# Mutating an antibody Fv against a probable RNA 2-phosphotransferase

The target, a probable RNA 2-phosphotransferase from Pirellulaceae (possibly just one domain of it): MIPLTNHPATEKPPVFRLGGMNKRLTRISKYLTFILRHAPQSIGLNLDADGFASVDELVSNANASGKSITVEQVHQVVAGHETPMFALSDDGQRIQAL

The starting Fv: VH: EVQLVESGGGLVKPGGSLKLSCTASGFTFSKDDMSWVRQTPEKRLEWVAFINKDGSKKYYPDTVKGRFTISRDNAENTLYLQMSSLKSEDTAIYYCARILYSALDYWGLGTTLTVSS VL: DIQMTQSPSSLSASLGGRVTITCKASQDIDDNVAWYQHKPGKGPRLLIHYLDLLDPGIPSRFSGSGSGRDYSFSISNLEPEDVATYYCLQTNDGYSFGAGTKLELK

Here is the predicted structure of the unmutated complex.
Amino acid sequence: MIPLTNHPATEKPPVFRLGGMNKRLTRISKYLTFILRHAPQSIGLNLDADGFASVDELVSNANASGKSITVEQVHQVVAGHETPMFALSDDGQRIQAL
Amino acid sequence: EVQLVESGGGLVKPGGSLKLSCTASGFTFSKDDMSWVRQTPEKRLEWVAFINKDGSKKYYPDTVKGRFTISRDNAENTLYLQMSSLKSEDTAIYYCARILYSALDYWGLGTTLTVSS
Amino acid sequence: DIQMTQSPSSLSASLGGRVTITCKASQDIDDNVAWYQHKPGKGPRLLIHYLDLLDPGIPSRFSGSGSGRDYSFSISNLEPEDVATYYCLQTNDGYSFGAGTKLELK
């Protein structure tokens, strides 16, 4: 016996997805996107003409504003995305949101 | 400053068509996904269309799928919503909104569509 | 589809007071909630990104919290400009808004 009708699932927009990361790294990723794309000045961060910021300055300023983030976690976030959301400079010292 | 300005709303009879526009300024339009959201007369907010930054992906809820088409012109910093086969249930204030990491961080003032006999 | 059940539908509170609005999702939304303020004749204003991130310029008397299916939004030290309708939005799977909470001052 075969069912006569199955309606396809409702198509929905792609929402932000963080493959392979735990909840803490996911929160850091969303925070980094918020800062680098939307509100760098909320923590006194200046972006260069290409949208890059110093990783050390980002971490220092974020933690001064009440976060608890390490450089290692920032690197884990960059590497953890299945679809790249951030890029590091060649020396790993600067970061931009894509 | 970020600005989104919708236009093109009006009064349309059921079965009619209308195209809404949204002009963007104050940010790099081509880097951001965009959405249309409507507020019904009952004050409910309903998502109606999504388009990614280069226009290659578009999504709609079932309530408007096949009747509405979202599009963008990145050279003109303009978002569009082509609506056809309009129903009285489509009566709403239509907002253009920018997407930041899935949140809708800037909205326009809206443009009103009334679908009435 | 994820349903967002927002309560209360309306509330009345005194200047300087505190209010809390809740949204319950029909399934786990993994903190993917945002909160909006909407005043007549204007577009909705994003107050809080992703659970608890305040949009620039939003006072710290606004806050968000929660986990799983249960989320809360609070305003402390209420001011006259806080009179508005407030909406939650889930973004975990598509977009679903709560029905709204109309805030009035006594």
């Amino acid at each position: 016996m075969i069912p006569l009708t199955n309606h396809p699932a409702t198509e929905k927009p792609p929402v932000f997805r963080l493959g392979g990361m735990n909840k803490r790294l996911t929160r850091i990723s969303k925070y980094l996107t918020f800062i680098l794309r939307h509100a760098p000045q909320s923590i006194g961060l200046n972006l260069d003409a290409d949208g890059f910021a110093s990783v050390d300055e980002l971490v220092s300023n974020a933690n001064a504003s009440g976060k608890s983030i390490t450089v290692e976690q920032v690197h884990q976030v960059v590497a953890g995305h299945e679809t790249p959301m951030f890029a590091l400079s060649d020396d790993g010292q600067r970061i931009q949101a894509l | 400053e970020v600005q989104l300005v919708e236009s093109g709303g009006g009064l349309v009879k059921p079965g009619g068509s209308l195209k809404l526009s949204c002009t963007a300024s104050g940010f790099t339009f081509s880097k951001d996904d965009m959405s249309w959201v409507r507020q019904t007369p009952e004050k409910r907010l309903e998502w109606v269309a999504f388009i990614n930054k280069d226009g290659s992906k578009k999504y709609y809820p079932d309530t408007v799928k096949g009747r509405f088409t979202i599009s963008r012109d990145n050279a003109e910093n303009t978002l569009y919503l082509q609506m056809s086969s309009l129903k009285s249930e489509d009566t709403a204030i239509y907002y253009c909104a920018r997407i930041l990491y899935s949140a809708l961080d800037y909205w326009g003032l809206g443009t009103t569509l009334t679908v009435s006999s | 589809d994820i349903q967002m059940t927002q309560s209360p539908s309306s509330l009345s509170a005194s200047l300087g007071g505190r209010v809390t609005i809740t949204c319950k999702a029909s399934q786990d939304i993994d903190d993917n909630v945002a909160w909006y303020q909407h005043k007549p004749g204007k577009g909705p204003r994003l107050l809080i990104h992703y659970l608890d991130l305040l949009d620039p310029g939003i006072p710290s008397r606004f806050s968000g919290s929660g986990s799983g299916r249960d989320y809360s939004f609070s305003i402390s030290n209420l001011e006259p400009e806080d009179v508005a309708t407030y909406y939650c939005l889930q973004t975990n799977d598509g977009y679903s808004f709560g029905a709204g909470t109309k805030l009035e001052l006594k």

The Fv covers a target loop running from Thr10 to Phe16 and a helical surface from Lys23 to His38. Heavy-chain Trp47, Phe50 and Tyr59 gather around the loop's prolines. The helical surface is rich in basic residues, several of which pair with aspartates from the antibody.

None of these antibodies has been made or assayed, and every structure and binding effect is a prediction. Residues are numbered sequentially along each chain, without an antibody numbering scheme. Each candidate is built on the template, the best design so far, and replaces it only if predicted to bind better.

## The proline loop, CDR-H3 and the His38 region

The first candidate combines heavy-chain F50I with light-chain D30E + Y95L. Between it and the template, neither is predicted to be the better binder. Heavy-chain Ile50 keeps target Pro14 but lets go of Pro13, and light-chain position 95 moves from Pro13 to Phe16. Light-chain Glu30 loses the salt bridge that aspartate made with target Lys23, while neighboring Asp31 picks one up. Gains and losses may cancel, though the individual effects cannot be separated.

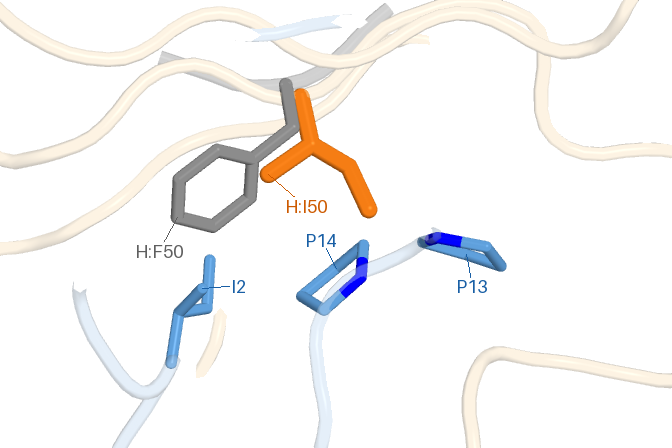
Heavy-chain F50I near target Ile2, Pro13 and Pro14, with the old side chain in gray, the new one in orange and target residues in blue. Each close-up shows one of several predicted models, with close polar atoms joined by dashes; the description keeps to bonds found in a majority of the models.

Light-chain D55S has an unfavorable predicted effect on binding. In the template, this CDR-L2 aspartate hydrogen-bonds to target His38. Serine is shorter and uncharged, so it may be unable to fill that role here, but the model cannot place the candidate reliably enough to show what happens.

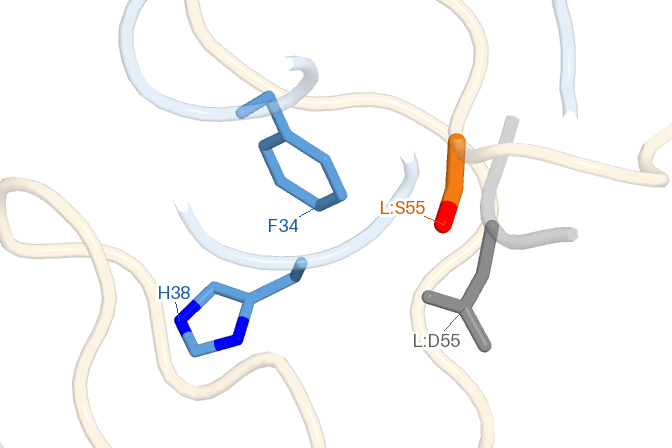
Light-chain D55S with target Phe34 and His38.

Heavy-chain S102Q, in CDR-H3, brings essentially no predicted change from the template. Serine only grazes target Phe16, whereas the longer glutamine rests against it. Elsewhere, heavy-chain Asp105 loses its hydrogen bond to target His38 and light-chain Asp93 its salt bridge to Lys12, which may offset the added packing.

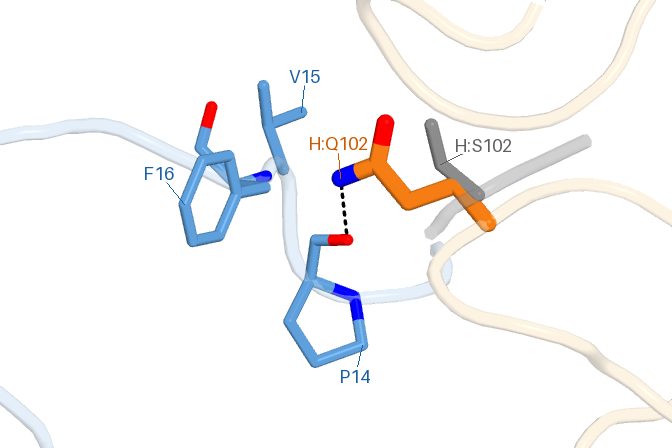
Heavy-chain S102Q beside target Pro14, Val15 and Phe16.

Of the template and the heavy-chain I99G candidate, the better predicted binder is the candidate. Neither isoleucine nor glycine holds a steady contact with the target from this CDR-H3 position. The Fv shifts its pose, and light-chain Asp1 loses its salt bridge to target Lys12. The contacts do not explain the gain, although glycine's flexibility may let the loop settle differently. I99G joins the template.

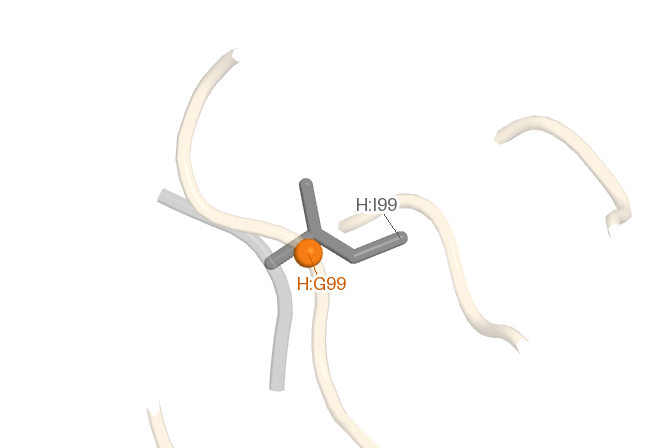
Heavy-chain I99G, with no target residue close enough to be drawn.

Next come heavy-chain N52S + S102Q and light-chain D55S together, and their computed effect on binding is favorable. The pose shifts again. Heavy-chain Gln102 now lies against target Val15 and Phe16 and hydrogen-bonds to the Phe16 backbone, while position 52 makes no steady contact before or after. Light-chain position 55 leaves target His38 for Phe34, and heavy-chain Asp32 gains a hydrogen bond to the histidine.

Two of these mutations gave no benefit singly on the starting Fv, so their value may depend on their surroundings. This comparison cannot credit any one of the three, and all are carried forward.

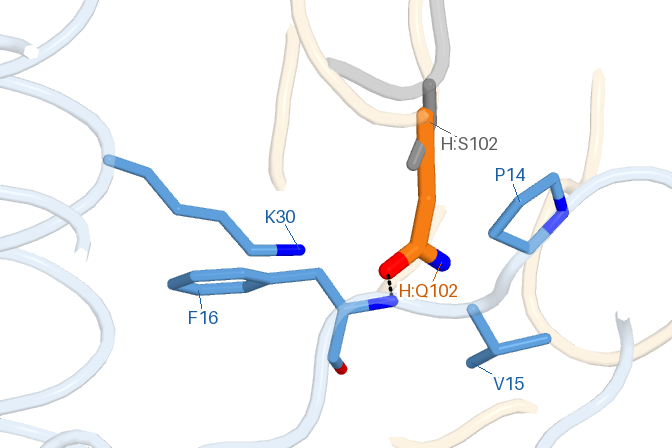
Heavy-chain S102Q among target Pro14, Val15, Phe16 and Lys30.

Light-chain S55D restores the original aspartate and is a predicted regression from the template. Asp55 regains its hydrogen bond to target His38 in place of serine's contact with Phe34, but heavy-chain Asp32 and Arg98 lose their hold on the histidine. The two chains appear to compete for His38. Aspartate is favored in the starting Fv and serine in this template, so a preference found in one background need not transfer to another.

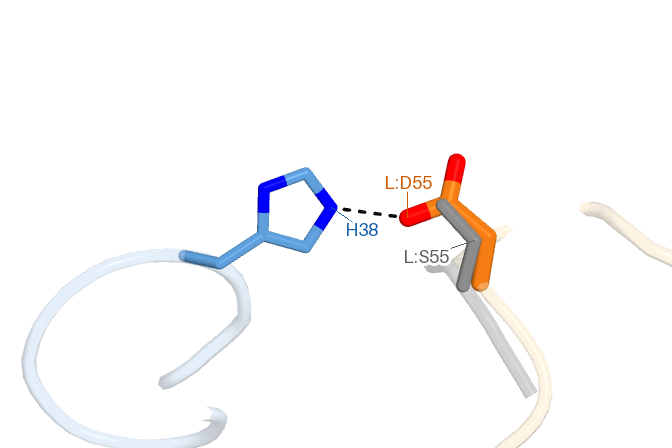
Light-chain S55D beside target His38, with the old binder laid onto the new pose.

## Around Pro13, Arg37 and Ala39

Between the template and light-chain G94E, the template is the better predicted binder by a wide margin. The CDR-L3 glycine only brushes target Lys12 and Pro13. Glutamate presses against Pro13, and heavy-chain Trp47 and Phe50 both lose contact with that proline. A charged side chain here probably disrupts the aromatic cradle, and the backbone may also miss glycine's freedom.

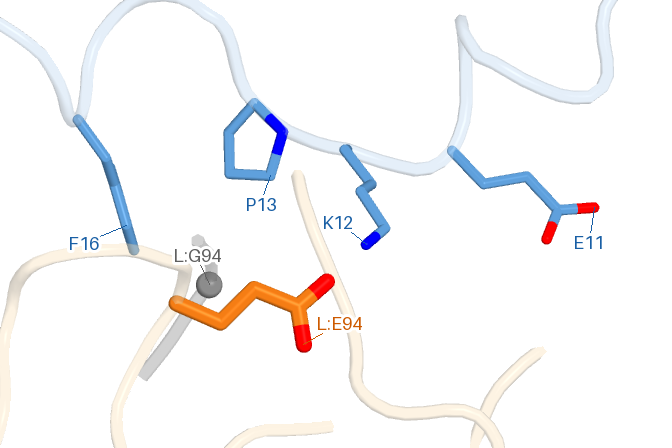
Light-chain G94E among target Glu11, Lys12, Pro13 and Phe16.

Heavy-chain D32E, in CDR-H1, is predicted to be strongly unfavorable for binding. The template's aspartate forms a salt bridge with target Arg37 and a hydrogen bond with His38. The candidate yields no trustworthy pose, so its contacts are unknown. Glutamate keeps the charge and adds only a methylene group, which suggests that the site depends on exactly where the carboxylate sits.

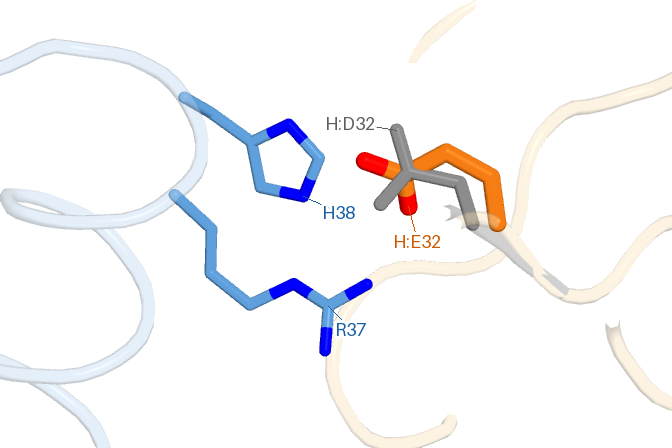
Heavy-chain D32E next to target Arg37 and His38.

With light-chain P56M, predicted binding stays about level with the template. The CDR-L2 proline touches target Phe34, Ala39 and Ser42. The longer, more flexible methionine keeps Ala39 and reaches Gln41, giving up the others. This position seems able to trade one patch of surface for another at little cost.

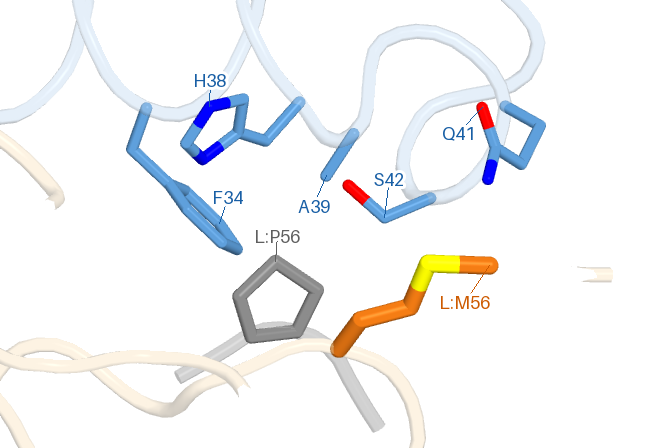
Light-chain P56M with target Phe34, His38, Ala39, Gln41 and Ser42.

## The heavy chain along the target loop and Thr33

Set against a candidate carrying heavy-chain K57F + Y101I and light-chain H49L, the template is expected to bind better. Heavy-chain Phe57 finds target His7, Glu11, Pro13 and Pro14, where lysine had no steady partner. However, heavy-chain Ile101 keeps only Thr33 from tyrosine's contacts with target Phe16, Thr33 and Met85, and light-chain Leu49 keeps Phe34 but loses Lys30. The pose shifts, taking heavy-chain Asp32 away from target His38. The new packing apparently fails to cover these losses, though no single mutation can be blamed.

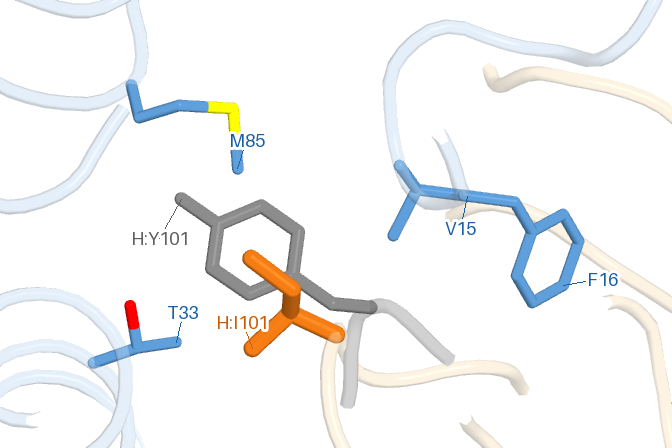
Heavy-chain Y101I near target Val15, Phe16, Thr33 and Met85.

Heavy-chain Y101S has an unfavorable computed effect on binding. The small serine gives up tyrosine's packing against target Phe16, Thr33 and Met85, and the residue instead makes a backbone hydrogen bond to Lys30. That is probably poor compensation for a broad ring. The previous candidate also shrinks this side chain, and both results fit a preference for aromatic bulk.

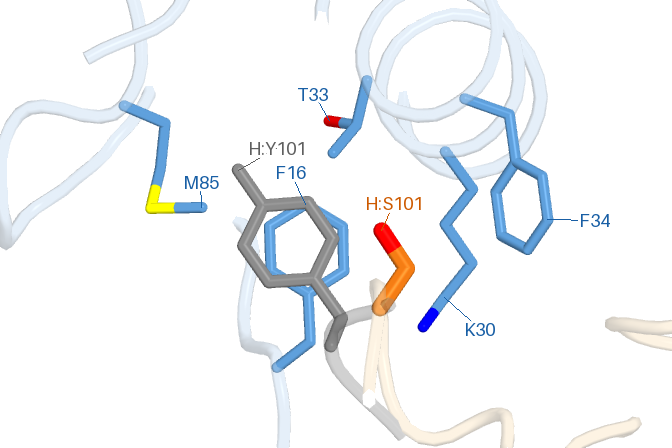
Heavy-chain Y101S with target Phe16, Lys30, Thr33, Phe34 and Met85.

Heavy-chain Q102Y is predicted to be a step back from the template. Tyrosine lies against target Lys30, abandoning glutamine's contacts with Val15 and Phe16 and its hydrogen bond to the target backbone. Light-chain Leu46 and Ser55 also come away from target Phe34. The rigid ring may not fit where a slender amide does.

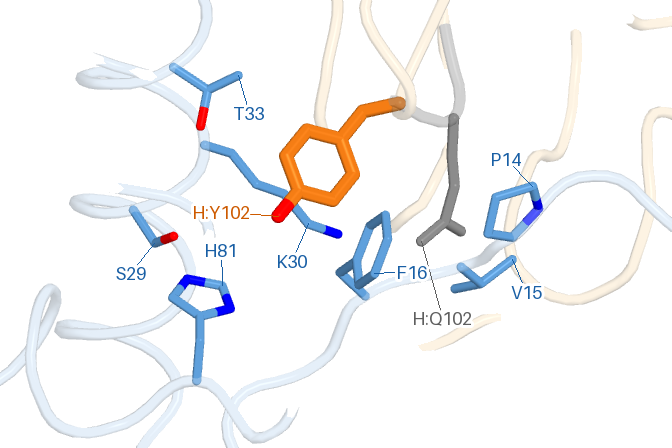
Heavy-chain Q102Y among target Pro14, Val15, Phe16, Ser29, Lys30, Thr33 and His81.

Of the template and heavy-chain Q102R, the template is by far the better predicted binder. The model finds no dependable pose, so nothing can be said about what replaces glutamine's hold on target Val15 and Phe16. Arginine's length and its positive charge near target Lys30 are plausible liabilities. Taken with serine and tyrosine, it suggests that this position suits a neutral side chain of modest size.

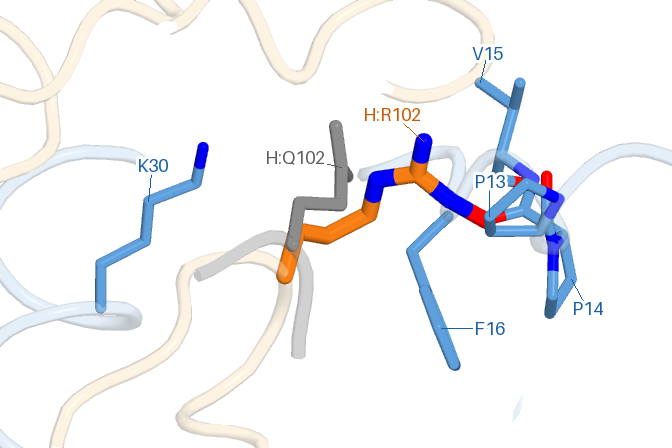
Heavy-chain Q102R with target Pro13, Pro14, Val15, Phe16 and Lys30.

Heavy-chain Y59T, in CDR-H2, is roughly neutral for predicted binding. Tyrosine stretches along the target from Glu11 to Pro14, while threonine reaches only Glu11 and Lys12. Heavy-chain Lys57 now touches target Pro14, perhaps making up some of the difference. An extensive contact is not necessarily an essential one.

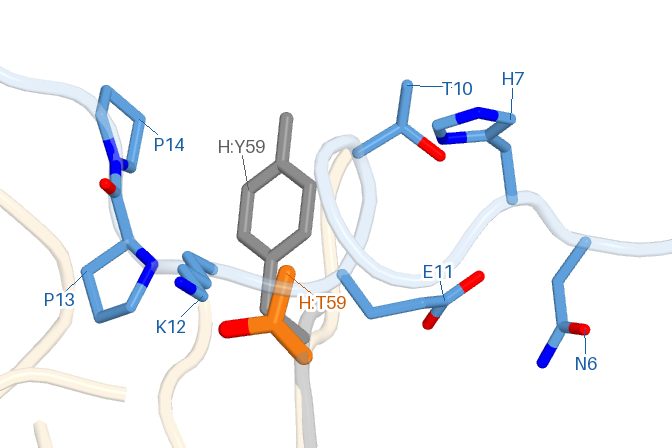
Heavy-chain Y59T near target Asn6, His7 and the stretch from Thr10 to Pro14.

## The helical face from Lys23 to Phe34

Light-chain D52P is a large predicted regression from the template. Proline removes the CDR-L2 salt bridge to target Arg27 and makes no steady contact of its own. Light-chain Asp31 takes up the arginine, but Tyr50 loses target Thr26, and Leu46 and Ser55 lose Phe34. Besides removing a charge, proline may bend the loop away from its preferred shape.

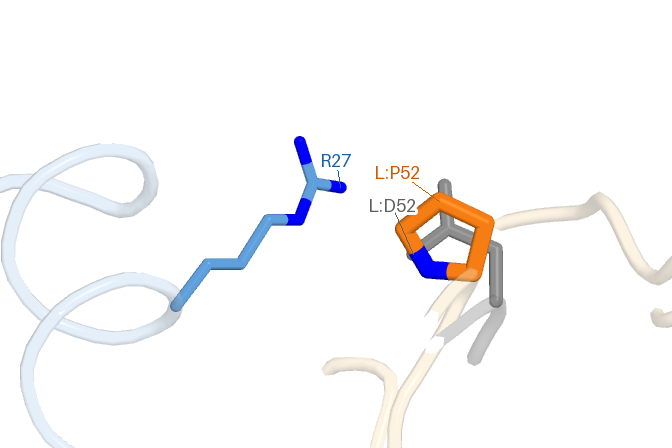
Light-chain D52P opposite target Arg27.

Between the template and light-chain L53K, the predictions heavily favor the template. This CDR-L2 leucine nestles against target Arg27, Lys30 and Tyr31, where the tyrosine ring and the aliphatic stems of the basic residues offer a nonpolar surface. The lysine candidate cannot be positioned with confidence. Repulsion from an already positive patch is a likely cause.

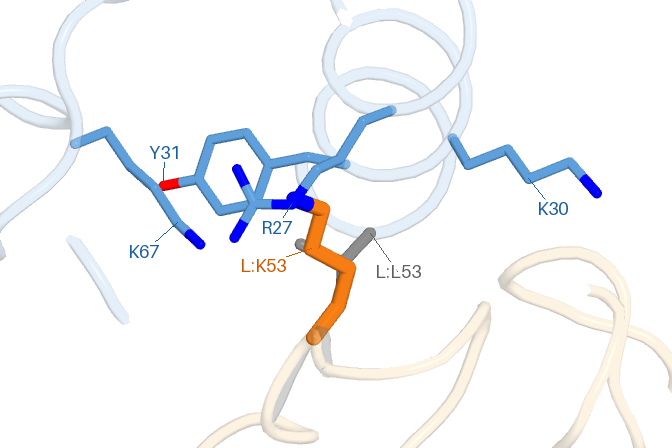
Light-chain L53K, laid onto the earlier design's pose, with target Arg27, Lys30, Tyr31 and Lys67.

The modelled effect of light-chain D31G on binding is sharply unfavorable. The CDR-L1 salt bridge to target Lys23 disappears, and glycine offers no steady contact in return. Farther away, heavy-chain Gln102 loses its hydrogen bond to the backbone of target Phe16, and light-chain Leu46 and Ser55 lose Phe34. The aspartate may therefore help to hold the whole Fv in register.

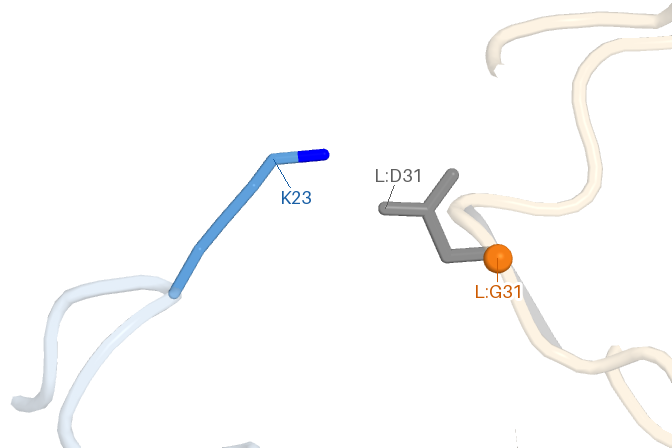
Light-chain D31G opposite target Lys23.

Heavy-chain A103L is a predicted improvement on the template. Alanine at this CDR-H3 position has no steady contact, whereas leucine reaches target Phe34. Heavy-chain Leu100 gains target Arg37, and Tyr101 exchanges Met85 for Lys30. The benefit plausibly comes from covering more of the phenylalanine ring with a nonpolar side chain. A103L enters the template.

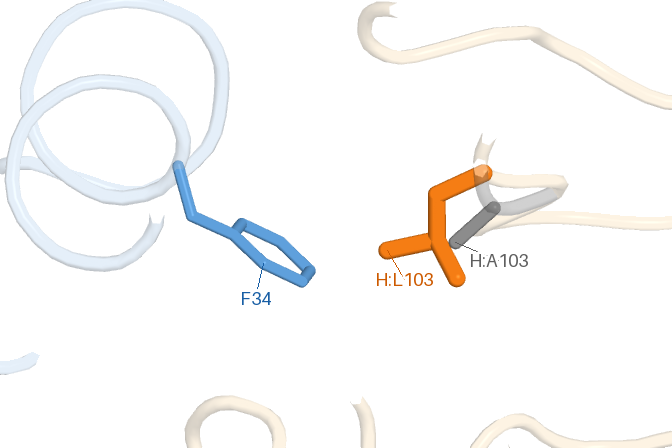
Heavy-chain A103L beside target Phe34.

## The resulting Fv and the target's preferences

The best design overall carries heavy-chain N52S + I99G + S102Q + A103L and light-chain D55S. It is predicted to bind far better than the starting Fv, although its modelled interface is only moderately confident.

Its sequence: VH: EVQLVESGGGLVKPGGSLKLSCTASGFTFSKDDMSWVRQTPEKRLEWVAFISKDGSKKYYPDTVKGRFTISRDNAENTLYLQMSSLKSEDTAIYYCARGLYQLLDYWGLGTTLTVSS VL: DIQMTQSPSSLSASLGGRVTITCKASQDIDDNVAWYQHKPGKGPRLLIHYLDLLSPGIPSRFSGSGSGRDYSFSISNLEPEDVATYYCLQTNDGYSFGAGTKLELK

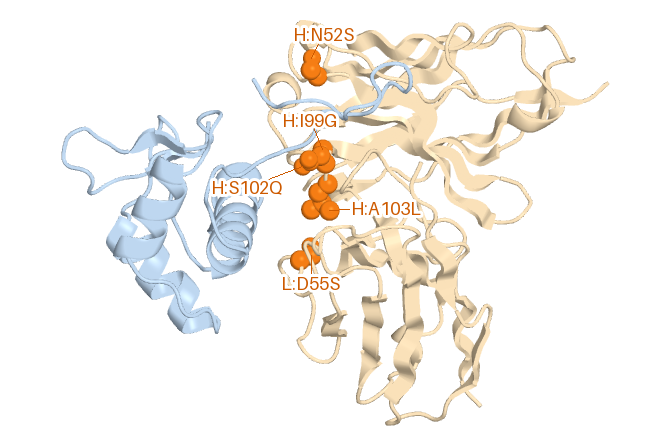
The final complex, with the target in pale blue, the Fv in pale orange and the side chains that differ from the start as orange spheres.

The predictions favor acidic side chains facing the target's basic residues: light-chain Asp31 at Lys23, light-chain Asp52 at Arg27, and heavy-chain Asp32 at Arg37 and His38. At that last position, the longer glutamate is no substitute. Once the heavy chain holds His38, they prefer serine to a competing aspartate at light-chain position 55.

They also favor nonpolar cover for the target's rings, with heavy-chain Leu103 on Phe34 and light-chain Leu53 on Tyr31. In CDR-H3, the preferred arrangement has glycine at 99, a large aromatic at 101 against target Thr33, and a slim, neutral glutamine at 102 along Val15 and Phe16. Glycine at light-chain 94 appears to leave room for heavy-chain Trp47 and Phe50 to meet target Pro13. Heavy-chain 59 and light-chain 56 each tolerate the single replacement tried there.

The changes to avoid, on these predictions, are added positive charge near target Arg27 and Lys30, removal of the aspartates that pair with the helical face, a small residue at heavy-chain 101, a bulky one at heavy-chain 102, and crowding around target Pro13.